# Mutating a nanobody against a DUF1801 domain-containing protein

Target, a DUF1801 domain-containing protein from an Acidobacteriota bacterium: MATSSDFEAIFARLRSILAPHSVRLSVKADAPDHYCLEIPLSPKVNKGFPVGWVKIGRGYVSYHFMPVYMFPELRASISQKLRARMQGKSCFNFKVVDEDLFKELEQVTEKGFAIAKDAGYEP

Starting nanobody, numbered sequentially along the chain: QVQLVESGGGLVQAGGSLRLSCAASGFTGGILYVAWYRQAPGKEREWVAAIALIYGSPKYADSVKGRFTISRDNAKNTVYLQMNSLKPEDTAVYYCYVVSGDGYWGQGTQVTVSA

Modelled complex:
């Protein structure tokens, strides 16, 4: 797969979805090919919990967002087009820039963090 | 009002040079990624060159490496693509793409390289 391809564009864009949330979370990875946020330790969270991350792989850029797995109402709200990019219950794979899908993913991410905060997973 | 305006395209003979500009305005946040893409008639848009500003290194598609140079003028908030040793295969509409929170596309500028 081409090393100088859309993947860096996709990574930069998807990282921008997660990065604003770092003010309340732990940044466990911040590298050219991997950005990861964890929910920090608290009375309800007794082990570091990766909640969202983006990583450049060999064949695609993957975006992982655990609230999609954790909260059925969030998962149910995902469009058919975005759901077609899912692998498993919390991972979305992309090979090209698709701003419509990235805007939806941003909305899912905002909603998911809000639900997680209300449920006591975030400070 | 975010705007990206490309300029500098035109008609040039093979072996010639052109310099494309992408003027960025209206951004309130930091720019994380700038790139040039191109699309020839009947073909899919292809990535050409980029700077990931977090990481600082310019990168190029194999087809343009050694001939094209991407650069940036931070004071003018402008991205450039210097295109040397142009070939008819470089004929395309060239677009800039910028990530700053959202991703933004310019409207494109036509480059035509005659034999």
């Amino acid at each position: 797969m081409a090393t100088s391809s859309d993947f860096e564009a996709i990574f930069a864009r998807l990282r921008s979805i997660l990065a604003p949330h770092s003010v309340r979370l732990s940044v466990k990875a911040d590298a050219p090919d991997h950005y990861c946020l964890e929910i920090p330790l608290s009375p309800k969270v007794n082990k570091g919990f990766p909640v969202g991350w983006v990583k450049i792989g060999r064949g695609y850029v993957s975006y992982h967002f655990m609230p999609v797995y954790m909260f059925p109402e969030l998962r149910a709200s995902i469009s058919q087009k975005l759901r077609a990019r899912m692998q498993g219950k919390s991972c979305f794979n992309f090979k090209v820039v698709d701003e419509d899908l990235f805007k939806e993913l941003e909305q899912v991410t905002e909603k998911g963090f809000a639900i997680a905060k209300d449920a006591g997973y975030e400070p | 009002q975010v705007q990206l305006v490309e300029s500098g395209g035109g008609l040039v003979q093979a072996g010639g040079s052109l310099r494309l500009s992408c003027a960025a305005s209206g951004f309130t946040g930091g720019i994380l990624y700038v790139a040039w893409y191109r699309q020839a008639p009947g073909k899919e848009r292809e990535w050409v060159a980029a700077i990931a500003l977090i990481y600082g290194s310019p990168k190029y598609a194999d087809s343009v490496k050694g001939r094209f140079t991407i650069s940036r003028d931070n004071a003018k908030n402008t991205v450039y693509l210097q295109m040397n040793s142009l070939k008819p295969e470089d004929t395309a509409v060239y677009y800039c793409y910028v990530v700053s929170g959202d991703g933004y596309w310019g409207q494109g500028t036509q480059v035509t390289v005659s034999a």

All structures and effects on binding described here are computed predictions, not measurements.

## 1. D102G

The binder's D102 lies in CDR3, with no contacts we can assign because the starting design has no reliable pose. If D102G is applied, binding is predicted to go up sharply. G102 just grazes target R13, so the benefit probably comes from shedding a charge or freeing the loop. This mutant becomes the best design so far.

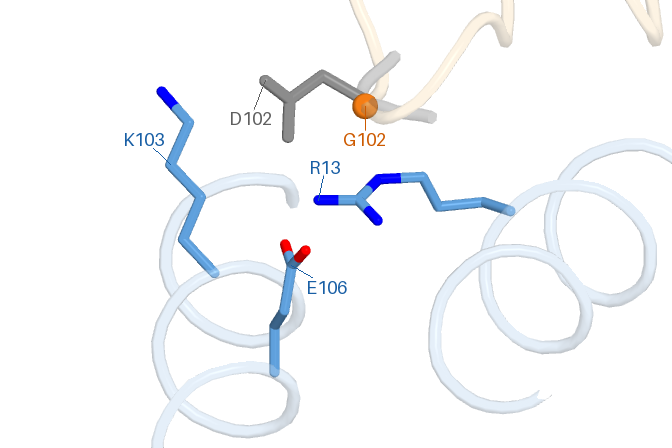
D102G, with the old side chain in gray, the new one in orange, and target R13, K103 and E106 in blue. In every panel, a dashed line is a polar contact in that particular model; a bond that most other predictions lack is treated as absent in the text.

## 2. G103H

Next door in CDR3, G103 lightly touches target R13 and E99. The G103H change badly hurts predicted binding and leaves no dependable pose. The loop may need glycine's small size or backbone freedom here, so G103 stays.

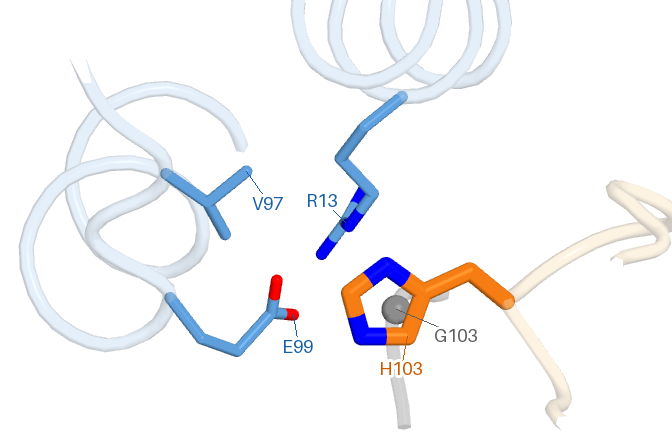
G103H with target R13, V97 and E99.

## 3. K59H

K59, in CDR2, packs against target E8 and forms a salt bridge with it. In predicted binding, the K59H mutant is severely impaired, with no convincing placement on the target. Histidine is shorter and mostly uncharged, so it probably cannot replace that ion pair. We keep lysine.

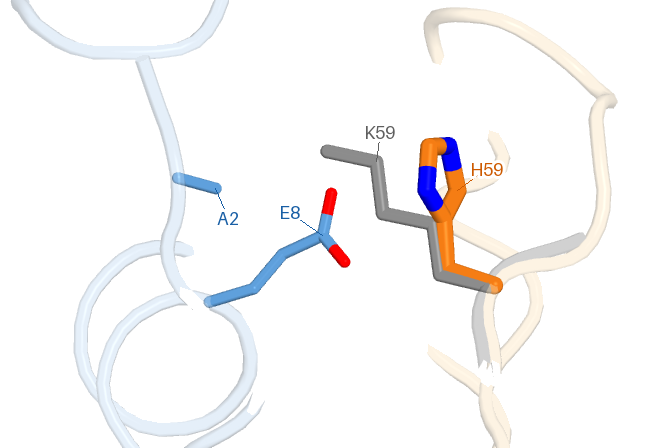
K59H laid onto the earlier pose, with target A2 and E8.

## 4. A52P+G101S+G103S+Y104K

All four original residues make glancing contacts with the target: A52 in CDR2 with E8 and, in CDR3, G101 with E106, G103 with R13 and E99, and Y104 with E99. After these mutations, the binder shows a large predicted loss in affinity and no longer docks convincingly. Proline and the loss of glycines could distort the loops, but we cannot single out a cause. None is kept.

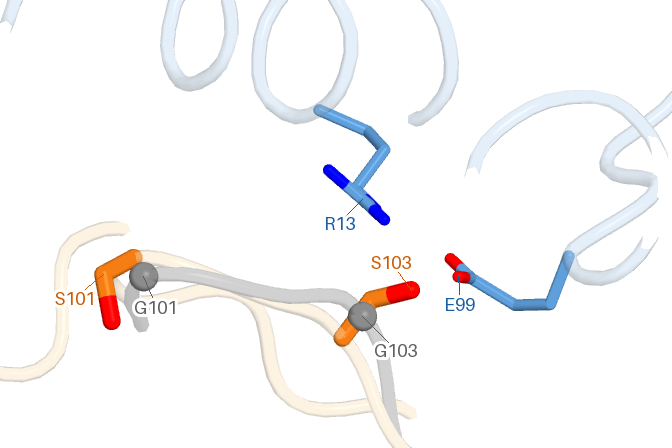
G103S and G101S laid onto the earlier pose, with target R13 and E99.

## 5. A52S+S100A+G102D+G103P

Binder A52 brushes target E8, S100 has no persistent contact, and G102 and G103 graze target R13, the latter also E99. With this set applied, binding is expected to fall steeply, and the pose becomes uncertain. Restoring the starting aspartate at 102 could be enough to explain it, although proline at 103 is also suspect. The set is dropped.

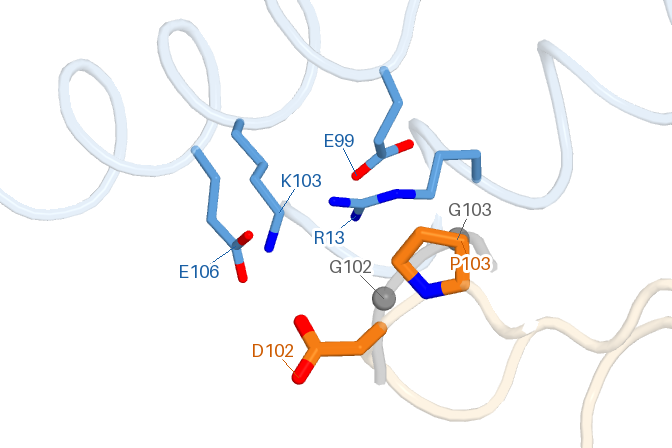
G102D and G103P with target R13, E99, K103 and E106.

## 6. A52N+P58T+G102D+G103K

P58, in CDR2, makes no lasting target contact, while A52, G102 and G103 have their light contacts with target E8, R13 and E99. The combined change greatly hurts modelled binding, and no trustworthy pose emerges. Both CDR3 glycines are again replaced, which may mask whatever the CDR2 mutations do. D102G alone remains the best design so far.

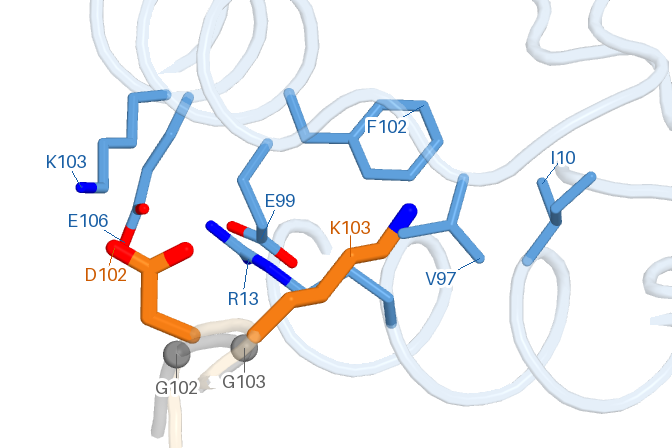
G103K and G102D laid onto the earlier pose, with target residues including R13, E99 and E106.

## 7. Y97L

The binder's Y97, at the base of CDR3, packs against target A9, V97 and E99 and hydrogen-bonds to E99. As far as predicted binding goes, Y97L is much weaker, with no settled pose. Leucine is hydrophobic but lacks the broad ring and the hydroxyl, and this site probably uses both. Tyrosine stays.

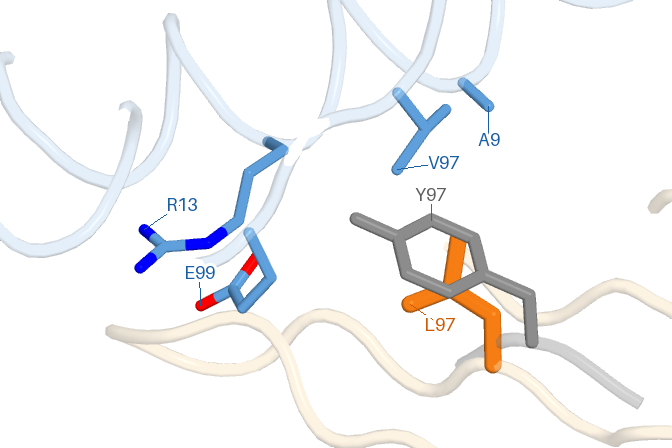
Y97L with target A9, R13, V97 and E99.

## 8. A52N

Here the binder's A52, which only brushes target E8, is mutated by itself. After A52N, the binder shows a large gain in predicted affinity. N52 hydrogen-bonds to E8, and binder Y55 gains a hydrogen bond to the backbone of target A31. The amide may help seat CDR2 as a whole, a benefit apparently overwhelmed by the accompanying mutations in mutant 6. D102G+A52N is now the best design so far.

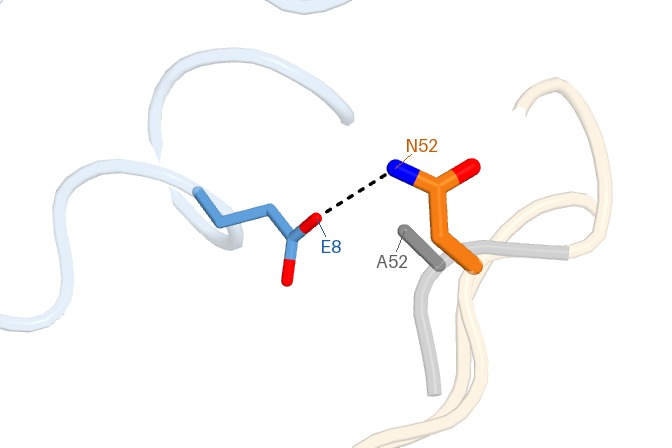
A52N with target E8.

## 9. G30I+V34I+N52S+G103P

G30 and V34, in CDR1, have no consistent target contact; N52 hydrogen-bonds to target E8, and G103 grazes target R13 and E99. If these mutations are made, predicted binding goes far down, and the pose is lost. Giving up the asparagine or stiffening CDR3 could each be responsible. We carry none forward.

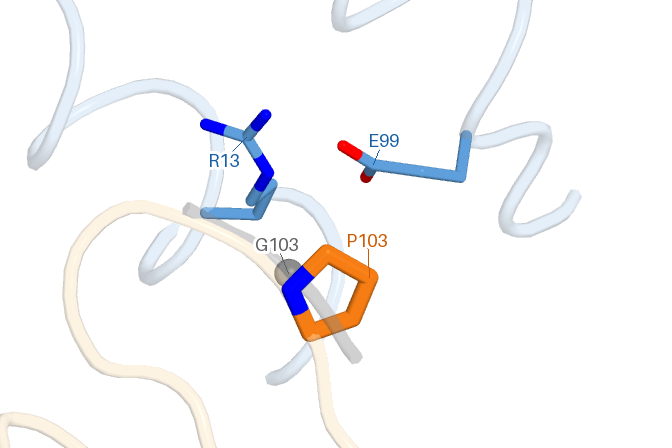
G103P with target R13 and E99.

## 10. Y33D

Y33, in CDR1, lies against E8, A9 and A12 on a target helix. The Y33D change is predicted to hurt binding greatly, and the binder cannot be placed with confidence. The small alanines offer a flat surface for a ring, whereas aspartate likely covers little of it and brings negative charge toward E8. Y33 is retained.

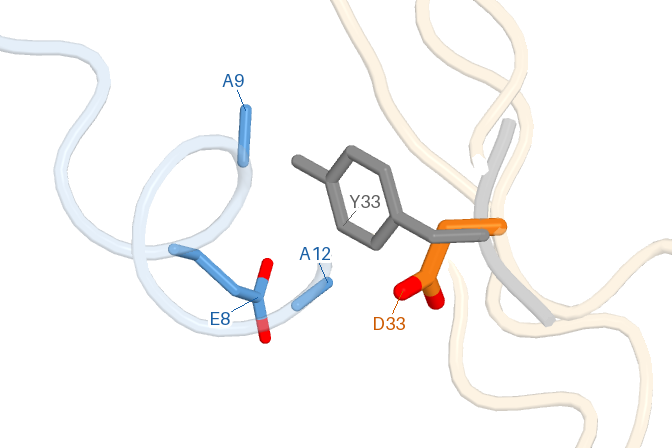
Y33D laid onto the earlier pose, with target E8, A9 and A12.

## 11. L32Q+V34I+P58I+G101S

L32, in CDR1, just reaches target S16, and G101 just reaches target E106; V34 and P58 make no steady contact. Binding-wise, this mutant is predicted to be improved.

Q32 now brushes target A12, R15 and S16, a partly polar patch that may suit glutamine. S101 still grazes E106, neither isoleucine engages the target, and binder Y55 stops packing against R15. These contacts do not clearly explain the gain or assign it to any one mutation. All four join the best design so far.

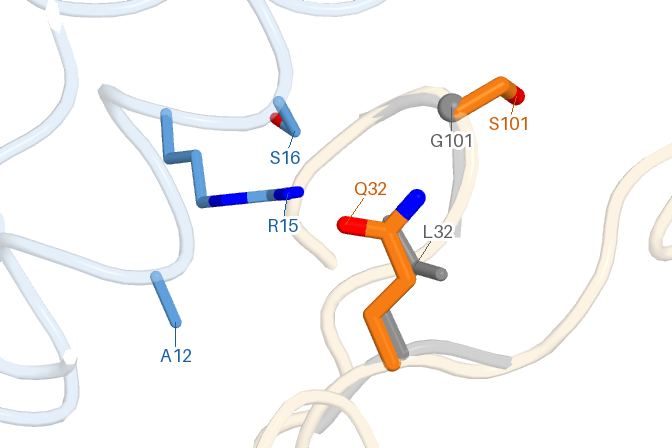
L32Q and G101S with target A12, R15 and S16.

## 12. N52D+Y55H+Y97L+G103E

In the updated design, N52 only grazes target E8. Y55, in CDR2, hydrogen-bonds to target R15, D30 and the A31 backbone and packs against A31 and P32. Y97 still packs against target A9, V97 and E99, bonding to E99, and G103 brushes R13 and E99.

After these mutations, the binder shows a steep drop in computed affinity and has no reliable pose. Y97L was already damaging alone, and the new carboxylates may be repelled by target E8 and E99. The set is discarded.

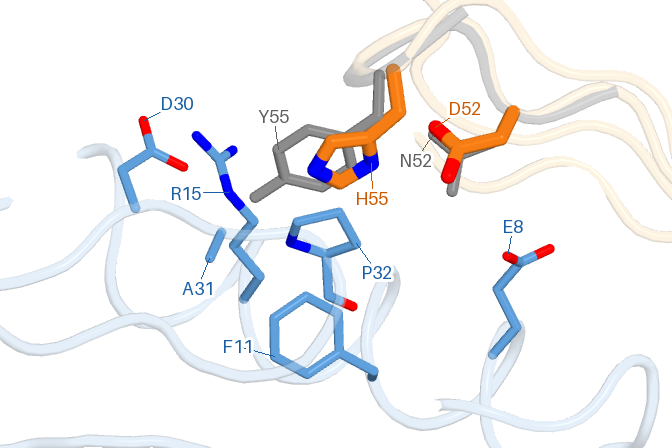
Y55H and N52D laid onto the earlier pose, with target E8, F11, R15, D30, A31 and P32.

## 13. K59H

K59H is now made in the updated design, where the binder's K59 still forms its salt bridge with target E8. If histidine goes in, binding is expected to go down sharply. The pose again becomes uncertain, suggesting that the intervening gains have not made the salt bridge dispensable. K59 stays.

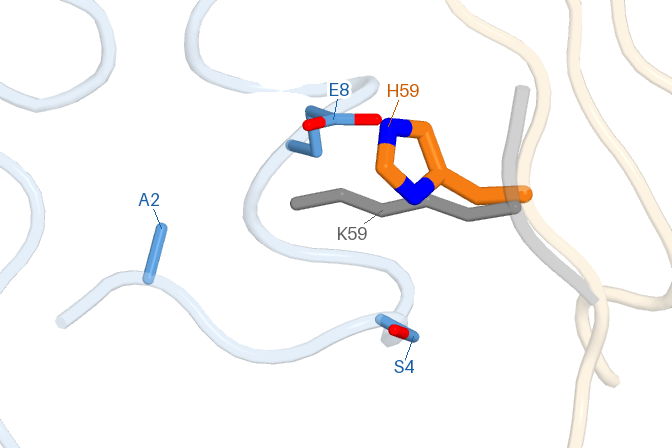
K59H laid onto the earlier pose, with target A2, S4 and E8.

## 14. Q32L+N52T+S101G+G102D

These binder residues all touch the target lightly: Q32 at A12, R15 and S16, N52 at E8, S101 at E106, and G102 at R13. The combined change strongly hurts predicted binding, although a pose survives.

Much of that pose looks attractive. T52 hydrogen-bonds to E8, K59 gains packing against E8, the G101 backbone bonds to R13, and D102 forms a salt bridge with R13. However, L32 brushes only S16, and D102 sits close to the like-charged target E106. That repulsion may outweigh the new bonds and would fit mutant 1, though it is not isolated here. We keep none of these mutations.

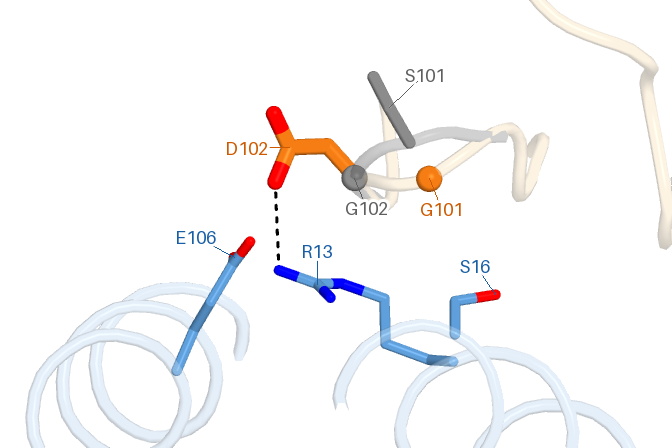
G102D and S101G with target R13, S16 and E106.

## 15. Y55F+S101G+G102D+G103D

Binder Y55 hydrogen-bonds to target R15, D30 and A31 and packs against A31 and P32, while CDR3 residues 101 to 103 skim target E106, R13 and E99. In modelled binding, this mutant is heavily impaired and lacks a credible pose. Phenylalanine has no hydroxyl for hydrogen bonding, and the aspartates add negative charge near target glutamates. Either could explain the loss, and the set is dropped.

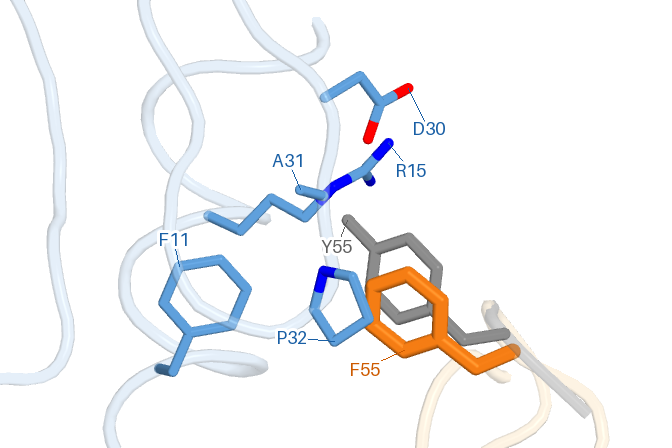
Y55F laid onto the earlier pose, with target F11, R15, D30, A31 and P32.

## 16. Y33D

In the updated design, binder Y33 still packs against target E8, A9 and A12. After Y33D, the binder shows a large loss in predicted affinity. This time a pose remains, in which D33 packs only against A12 and binder Y97 loses its packing against A9. The ring therefore seems to support neighboring contacts as well as its own, and we keep it.

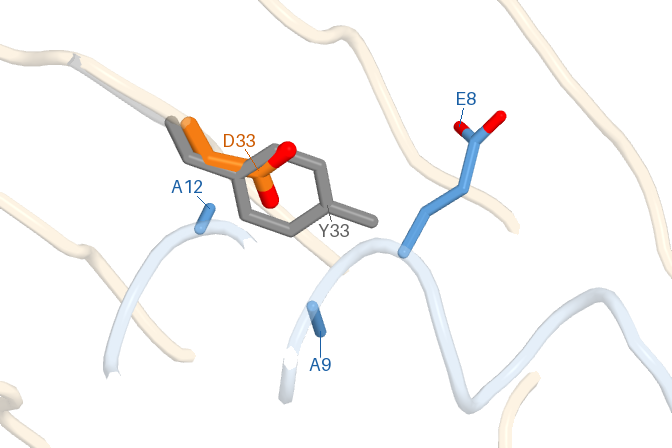
Y33D with target E8, A9 and A12.

## 17. Y97Q

Binder Y97 rests against target A9, V97 and E99, with a hydrogen bond to E99. If Y97Q is applied, predicted binding falls a long way, and no firm pose is found. Glutamine can hydrogen-bond and leucine can pack, yet neither substitutes, which suggests a need for tyrosine's shape and reach. Y97 stays.

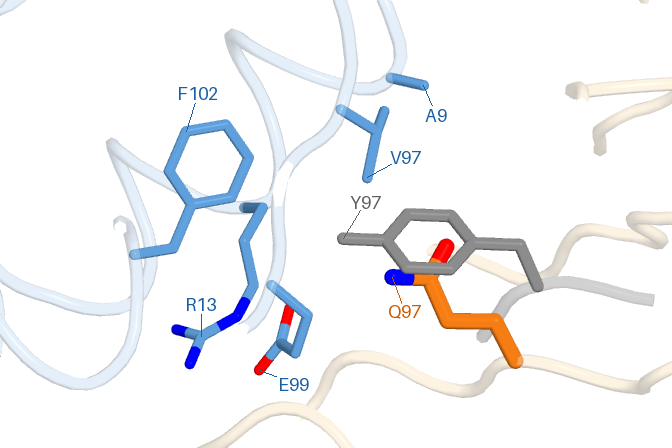
Y97Q with target A9, R13, V97, E99 and F102.

## What this target wants from a binder

The best design overall is mutant 11, carrying L32Q+V34I+A52N+P58I+G101S+D102G. It has a confidently modelled interface and is predicted to bind far better than the start.

Final sequence: QVQLVESGGGLVQAGGSLRLSCAASGFTGGIQYIAWYRQAPGKEREWVAAINLIYGSIKYADSVKGRFTISRDNAKNTVYLQMNSLKPEDTAVYYCYVVSSGGYWGQGTQVTVSA

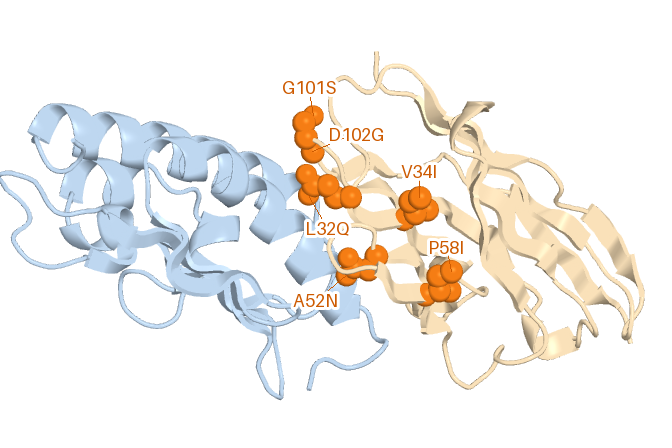
The final complex, with the target in pale blue, the binder in pale orange and the side chains that differ from the start as orange spheres.

The predictions favor tyrosine at binder 33, lying on target E8, A9 and A12, and at binder 97, covering target A9 and V97 and bonding to E99. They also favor a long, positive side chain at binder 59 to pair with target E8. Single mutations support all three. Binder Y55 appears to anchor CDR2 at target R15, D30, A31 and P32, although it was only mutated in combination.

The other main contacts are untested. Binder I54 packs against target R15, and binder V99 against target A12 and R13. From the framework, Y37 packs against and hydrogen-bonds to target D6, W47 rests on target S5, and W105 on target V97.

Lightly touching positions matter too: the predictions favor asparagine over alanine at binder 52, and glycine at 102 and 103. They disfavor replacing the central tyrosines, losing the K59 salt bridge, and introducing acidic side chains near target E8, E99 or E106, even where a new salt bridge to target R13 is on offer.